# A helical minibinder against elongation factor P

The starting design was a 64-residue minibinder with three helices, modelled against elongation factor P from Sphingomonadales. The target sequence may represent a single domain of that protein.

Target sequence: MSRSALLASAALGMAATQSFPARAEMLDTMPKGQYQCALPGDAAGEAWHPVEGMNFKIINASSYKAPGGARGTYLLTGKAFVFTNGPFSNMRFERTGDNLLRKIEPDGKPGRILCARSAR

Starting design: MEEEVRRQAESLIKKFGEETVIYFLEEIIEQTEKEVPKNDPEAAERLRLYVELLKEYQERRKAA

Modelled complex:
């Protein structure tokens, strides 16, 4: 295996990984309002388990309030939601509906916690 | 029992909206099928009711 073959393979690999870039991700905003987080249950127990301390209020295009009133910022790019500042900094979610976020766990895998905007 | 389960689901719809509750029911059904032993008759009845409600709410959204 020659060094020249590595260079050719690297060029092809770069082209293959870059030749079909994903659609440009759009900056977006979550609807303003109170979000309540819970863990779905099952039919053997309670259907809804609130996750105390994870609730938040989206207050504008880039900001939120945590319980206790401390503020921070968020970024929504396509479906990828991340708190970028404040008490929830670096927590990640996937937007799964207009009013719905699904927690992404630190290992990058989707979690079971859902945060939903109250209709009131 | 069916009346109580329906009443609770409608209360959640009022608070969070139908789309959210449909999503929640899908997660509850999936979790029940994965984790709950088949030998629990009360859980089996609740699962059946959740599946019925999910279908009803999905049909209702399609009709609207």
């Amino acid at each position: 295996m020659s060094r020249s073959a590595l260079l050719a393979s690297a060029a092809l690999g770069m082209a293959a990984t870059q030749s079909f870039p994903a659609r440009a991700e759009m900056l977006d905003t979550m609807p303003k309002g109170q979000y309540q987080c819970a863990l779905p249950g099952d039919a053997a127990g309670e259907a809804w388990h609130p996750v105390e301390g994870m609730n938040f209020k989206i207050i504008n295009a880039s900001s939120y309030k945590a319980p206790g009133g401390a503020r921070g910022t968020y970024l929504l790019t396509g479906k990828a939601f991340v708190f970028t500042n404040g008490p929830f900094s670096n927590m990640r979610f996937e937007r799964t509906g207009d009013n719905l976020l699904r927690k992404i766990e630190p290992d990058g895998k989707p979690g079971r916690i859902l945060c939903a905007r109250s209709a009131r | 029992m069916e009346e109580e389960v329906r009443r609770q689901a409608e209360s959640l719809i009022k608070k969070f909206g139908e789309e959210t509750v449909i999503y929640f029911l899908e997660e509850i059904i999936e979790q029940t099928e994965k984790e709950v032993p088949k030998n629990d008759p009360e859980a089996a009845e609740r699962l059946r009711l959740y599946v019925e409600l999910l279908k009803e709410y999905q049909e209702r959204r399609k009709a609207a």

Helix 1 lay against target Gln36, Trp48 and residues 116 to 119. Helix 2 crossed the strands bearing target Pro40, Leu100, Arg102 and Leu114, then reached the target loop running from Gly41 to Ala47. The binder's following loop and helix 3 met that same target loop at Ala43 and its neighbors.

All structures and binding changes described here were computed rather than measured. Each step made one or more replacements in the parent sequence, meaning the best design up to that point, and was judged against it.

## The contacts around target Trp48 and Ala43

The first step changed binder Leu12 to Phe and Thr32 to Ser. Leu12, in helix 1, had no consistent target contact, while Thr32, in helix 2, rested against target Ala43 and hydrogen-bonded to its backbone. Modeling suggested that the binder gained affinity, and both replacements entered the parent sequence. Phe12 reached target Trp48, and Ser32 kept the hydrogen bond while giving up the packing. The new aromatic contact was a plausible source of the gain, although neither replacement was tested alone.

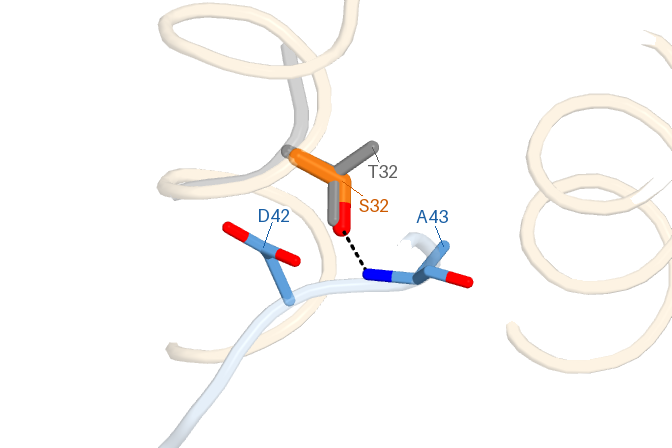
Binder Thr32 to Ser beside target Asp42 and Ala43, with the old side chain in gray, the new one in orange and target residues in blue. Throughout, dashed lines are the polar contacts of just the one model drawn; some don't hold up in repeat predictions, and the text doesn't count them.

The next step changed binder Phe12 to Leu and Asp40 to Leu. Phe12 lay against target Trp48, and Asp40, in a loop, only grazed target Ala44. The result was predicted to be a worse binder and was set aside. Neither leucine held a target contact, which supported a role for the Phe12 ring without excluding a cost at position 40.

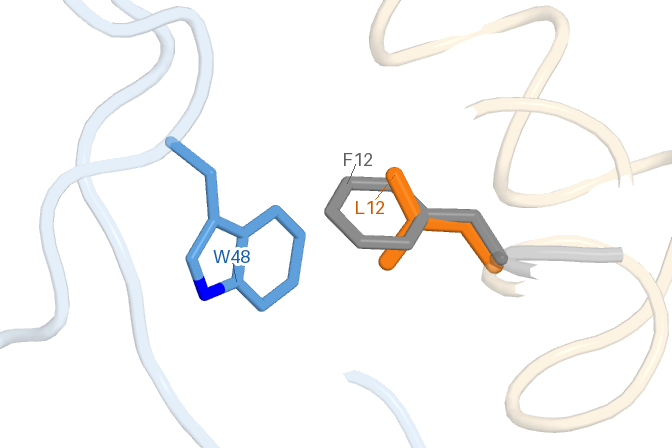
Binder Phe12 to Leu beside target Trp48.

Binder Phe16 to Trp was then paired with Val36 to Tyr. Phe16 sat among target Gln36, Trp48, Ala116 and Ser118, and Val36 touched target Asp42 and Ala44. The calculations indicated that the pair strongly disfavored complex formation, so the parent sequence stood. Trp16 retained only Ala116, Tyr36 had no steady partner, and binder Lys15 lost its hydrogen bond to target Gln36. One or both larger side chains probably failed to fit.

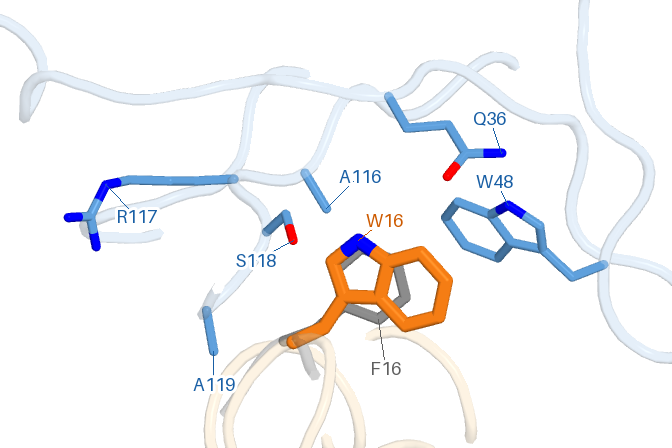
Binder Phe16 to Trp among target Gln36, Trp48, Ala116 and Ser118.

## Helix 1 and the middle of helix 2

Another step changed binder Gln8 to Arg, at a helix 1 position with no persistent target contact. Carrying this replacement, the binder was expected to attach about as firmly as before, and it was not adopted. Arg8 found no partner either, so the added charge presumably lay too far from the interface to matter.

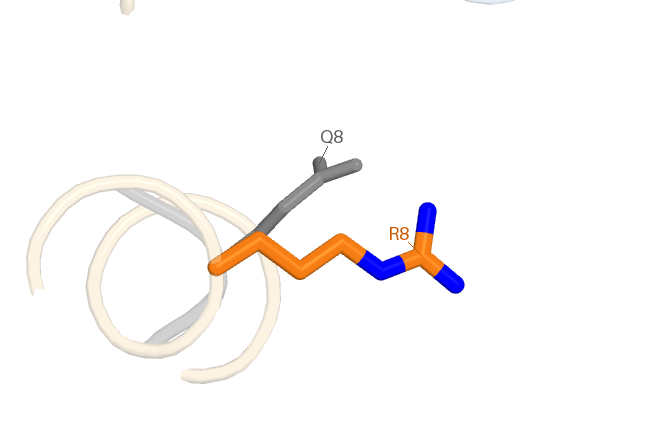
Binder Gln8 to Arg, with no target residue near enough to be drawn.

Binder Glu27 to Ile came next. This helix 2 glutamate touched target Pro40 and formed a salt bridge with target Arg102. With isoleucine introduced, predicted binding stayed roughly steady, and the parent sequence kept Glu27. Ile27 still touched Pro40, while binder Gln31 gained hydrogen bonds to the backbone of target Pro40 and Gly41. The salt bridge therefore seemed dispensable, though these new bonds may have offset its loss.

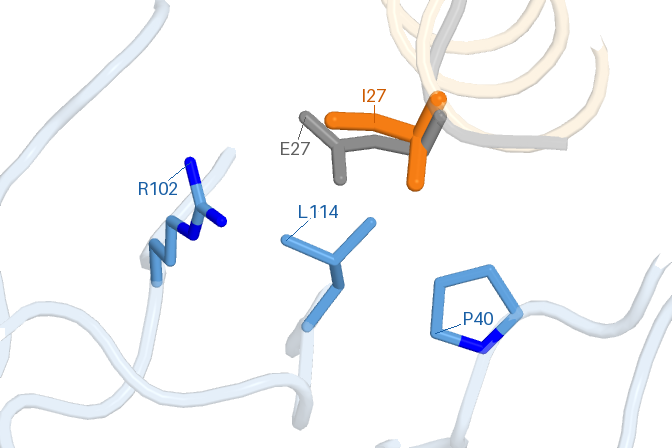
Binder Glu27 to Ile near target Pro40, Arg102 and Leu114.

## The target loop at Asp42 and Ala43

The following step changed binder Ser32 to Tyr, where the serine had hydrogen-bonded to the backbone of target Ala43. Predicted binding worsened sharply, and the variant was dropped. The binder could not be placed on the target with confidence, so no new contacts could be read. A reasonable inference was that a ring needed more room than this close approach to the loop allowed.

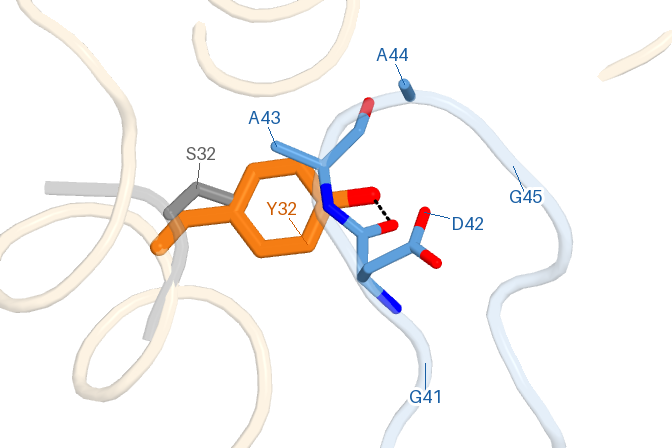
Binder Ser32 to Tyr beside the target loop from Gly41 to Gly45.

In helix 3, binder Ala43 to Met was combined with Arg46 to Phe. The binder's alanine touched target Ala43 and Ala44, while Arg46 lay against target Ala43 and hydrogen-bonded to its backbone. Modeling suggested a large loss of affinity, and neither replacement was kept. No reliable arrangement of the complex emerged. A phenylalanine side chain cannot donate arginine's hydrogen bond, and methionine may have crowded the loop, but their effects could not be separated.

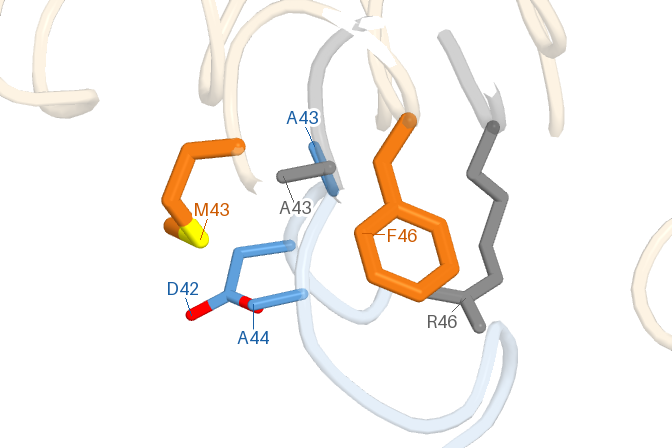
Binder Arg46 to Phe and Ala43 to Met near target Asp42, Ala43 and Ala44.

Binder Ser32 to His and Ala43 to Gln followed, replacing the serine bonded to the backbone of target Ala43 and the alanine nestled against target Ala43 and Ala44. This was computed to be a far worse binder and was discarded. Its position on the target was again uncertain. Both replacements enlarged small residues, consistent with a shortage of space around the loop.

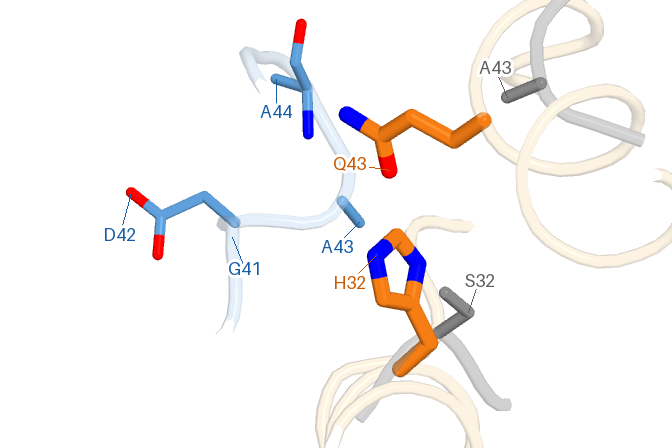
Binder Ser32 to His and Ala43 to Gln beside target Gly41 through Ala44.

The next step made binder Lys15 to Gln and Ser32 to Asp. Lys15 hydrogen-bonded to target Gln36, touched target Ser118 and shared a backbone hydrogen bond with target Ala119; Ser32 bonded to the backbone of target Ala43. The calculations indicated that complex formation was strongly disfavored, leaving the parent sequence unchanged. Gln15 kept the Ala119 bond and made a backbone bond with Ser118, but lost Gln36. Asp32 kept its hydrogen bond but sat near target Asp42, and binder Val36 lost its loop contacts. Repulsion between the carboxylates was a likely contributor, alongside the missing Gln36 bond.

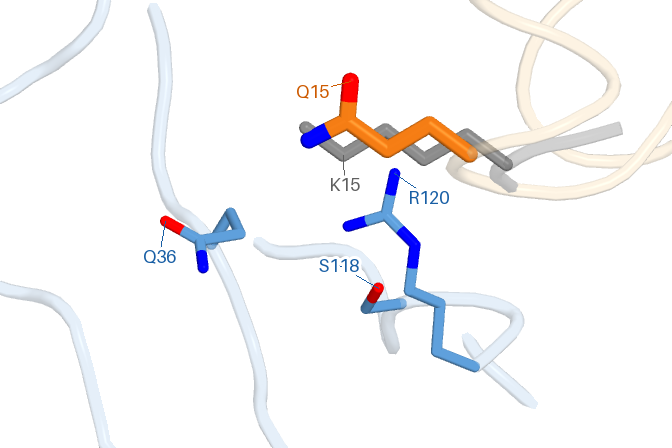
Binder Lys15 to Gln near target Gln36, Ser118 and Arg120.

## Target Pro40 and its surroundings

Binder Glu27 to Met revisited the residue that touched target Pro40 and paired with target Arg102. Carrying methionine, the binder was expected to attach more firmly, and this became the parent sequence. Met27 lay against target Pro40, Arg102, Arg112 and Leu114. Since isoleucine had made little difference here, hydrophobicity alone seemed insufficient. The longer, flexible methionine probably reached surface that a branched side chain could not, including the nonpolar stems of the arginines.

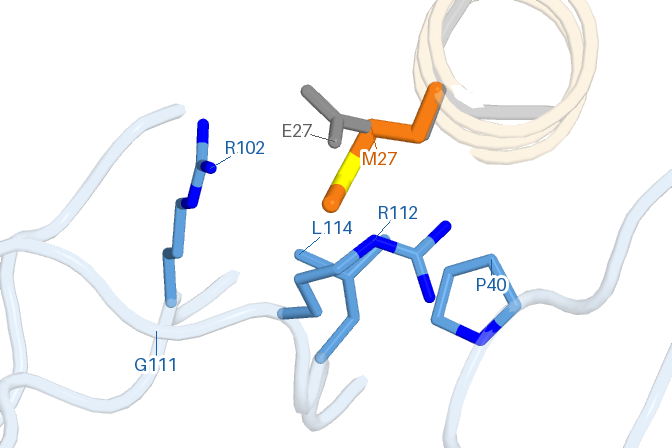
Binder Glu27 to Met among target Pro40, Arg102, Arg112 and Leu114.

One position along, binder Ile28 to Lys replaced a side chain resting on target Gly41, Asp42 and Ala47. With lysine introduced, predicted binding was much looser, so Ile28 stayed. Lys28 touched target Pro40 and hydrogen-bonded to the backbone of target Pro40 and Glu46, but the original packing disappeared and no salt bridge to Asp42 formed. The new bonds apparently did not repay the cost of putting a charge where a hydrophobic side chain had fitted.

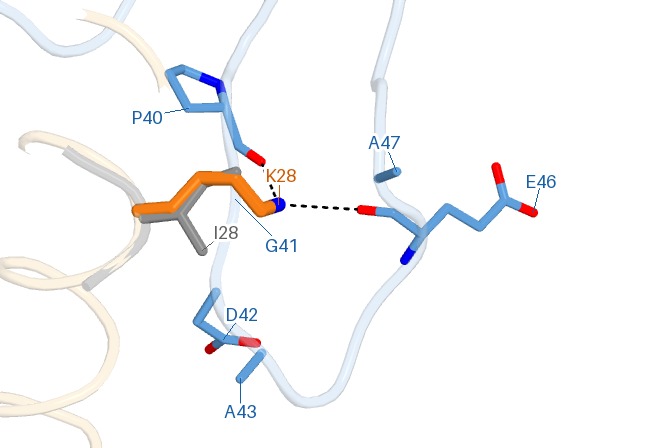
Binder Ile28 to Lys near target Pro40, Gly41, Asp42, Glu46 and Ala47.

Binder Phe24 to Leu was then combined with Met27 to Glu. Phe24 contacted target Pro40, Trp48 and Leu114, and Met27 spanned target Pro40, Arg102, Arg112 and Leu114. The change was predicted to be about neutral and was not carried forward. Leu24 kept Pro40 and Trp48, while Glu27 kept Pro40 and restored the salt bridge. Because methionine had earlier outperformed glutamate, the tie hinted that Leu24 was compensating.

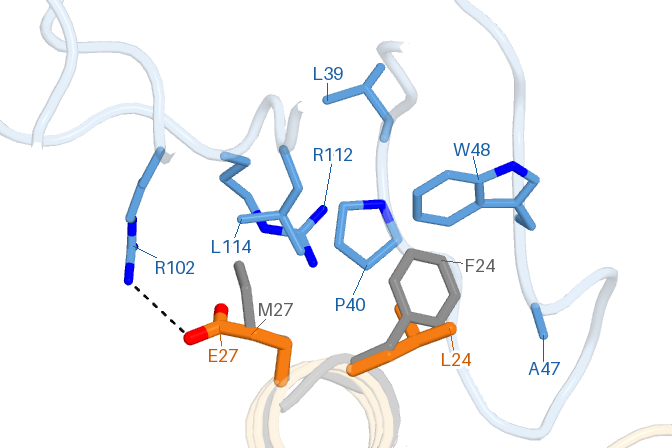
Binder Met27 to Glu and Phe24 to Leu near target Pro40, Trp48, Arg102, Arg112 and Leu114.

Another step joined binder Phe12 to Leu with Tyr50 to Arg. Phe12 touched target Trp48, and Tyr50, in helix 3, touched target Ala43. Computed binding worsened greatly, and the pair was rejected. Leu12 merely brushed target Ala47. Arg50 met Ala47 and hydrogen-bonded to the backbone of target Asp42 and Gly45, while binder Ile28, Gln31 and Val36 all lost their packing against Asp42. The missing ring at position 12, the rearranged loop contacts, or both could have been responsible.

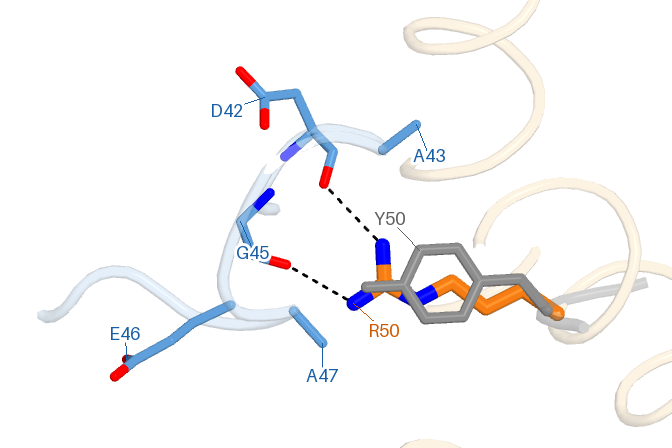
Binder Tyr50 to Arg near target Asp42, Ala43, Gly45 and Ala47.

Binder Phe24 to Tyr and Ala43 to Met came next. Phe24 lay on target Pro40, Trp48 and Leu114, and the binder's alanine on target Ala43 and Ala44. Modeling suggested that affinity fell steeply, so the parent sequence remained. Both new residues kept those partners, and Tyr24 added hydrogen bonds to the backbone of target Leu39 and Ala47, although binder Val36 lost target Ala44. The contacts did not readily explain so large a fall. Every variant that enlarged binder Ala43 had fared badly, but always with another replacement present.

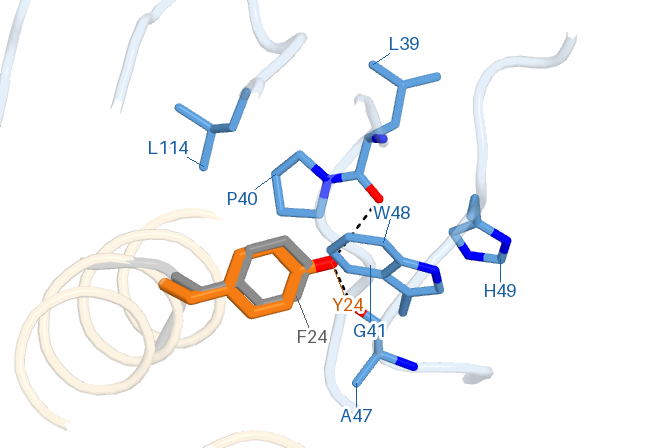
Binder Phe24 to Tyr among target Leu39, Pro40, Ala47, Trp48 and Leu114.

The following step paired binder Lys14 to Glu with Phe24 to Leu. Lys14 only skimmed target Ala119, whereas Phe24 contacted target Pro40, Trp48 and Leu114. The calculations indicated that the pair favored complex formation, and both replacements joined the parent sequence. Glu14 remained peripheral, Leu24 kept Pro40 and Trp48, and binder Glu19 gained a hydrogen bond to the backbone of target Asp98. A better fit for leucine would agree with the earlier tie, though an effect of the charge reversal at position 14 could not be excluded.

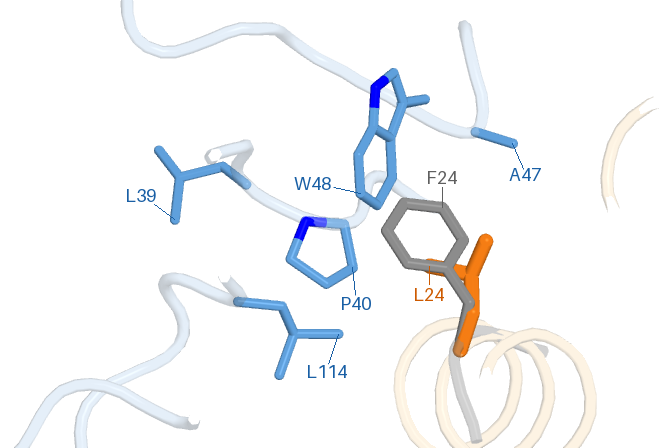
Binder Phe24 to Leu near target Pro40, Trp48 and Leu114.

## The surfaces around target Ala116 and Arg112

Binder Phe16 to Ile was tried with Leu47 to Phe. Phe16 contacted target Gln36, Trp48, Ala116 and Ser118, while Leu47 scarcely reached target Ala43. Carrying both, the binder was expected to attach less firmly, and neither was retained. Ile16 kept only Ala116, Phe47 stayed marginal, and binder Lys15 lost target Gln36 and Ser118. The resemblance to the Trp16 variant suggested that phenylalanine's shape suited this site and helped position its neighbor.

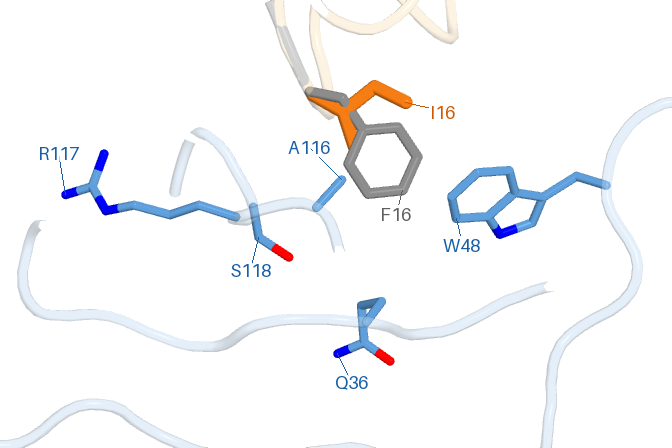
Binder Phe16 to Ile among target Gln36, Trp48, Ala116 and Ser118.

In helix 2, binder Thr20 to Val accompanied Gln31 to Tyr. Thr20 made glancing contact with target Asn99, Leu100 and Ala116, and Gln31 rested against target Asp42 and Arg112. With these introduced, predicted binding loosened, and the parent sequence was kept. Val20 packed more fully against the same partners and Tyr31 preserved those of glutamine. Binder Phe16 gained target Arg117, while binder Lys15 lost target Ser118. These contacts offered no clear reason for the decline.

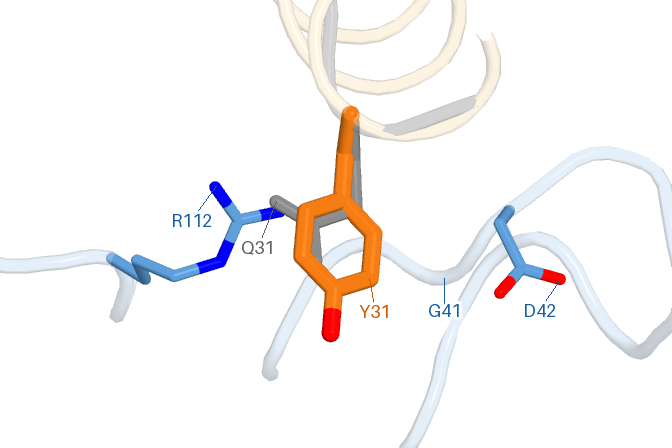
Binder Gln31 to Tyr near target Gly41, Asp42 and Arg112.

## The interface as a whole

The best design carried Leu12 to Phe, Lys14 to Glu, Phe24 to Leu, Glu27 to Met and Thr32 to Ser. It was predicted to bind far better than the starting design, and its interface was modelled with confidence.

Final design: MEEEVRRQAESFIEKFGEETVIYLLEMIIEQSEKEVPKNDPEAAERLRLYVELLKEYQERRKAA

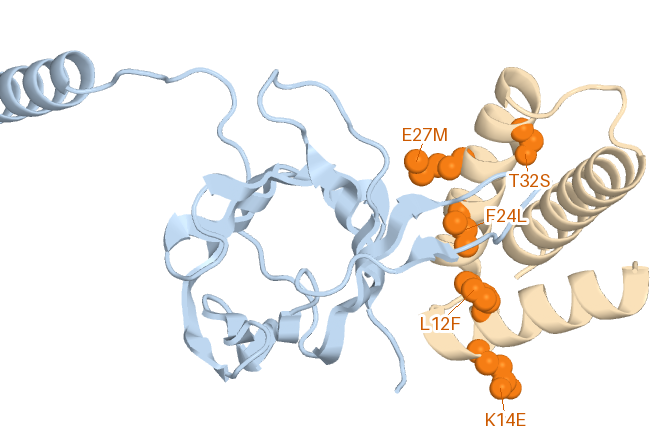
The final complex, with the target in pale blue, the binder in pale orange and the side chains that differ from the start as orange spheres.

Across the target's strands, the predictions favored hydrophobic side chains of particular shapes. These were phenylalanines at binder positions 12 and 16 around target Trp48, probably leucine at 24 beside target Pro40, and a long, flexible methionine at 27, the only gain isolated by a single replacement. Binder Tyr23, which was never varied, covered target Thr96, Leu100, Arg102 and Leu114, while binder Lys15 supplied a hydrogen bond to target Gln36.

At the target's Gly41 to Ala47 loop, the predictions favored a close fit: a small hydrogen-bonding residue at binder position 32, alanine at 43 and aliphatic side chains at 28 and 36, with Arg46 and Tyr50 retained. They argued against a bulky ring at 32 and lysine at 28. Less directly, through paired replacements, they also argued against enlarging binder Ala43, reshaping binder Phe16 or placing an acid beside target Asp42. Added hydrogen bonds did not rescue predicted binding where the packing against this loop was lost.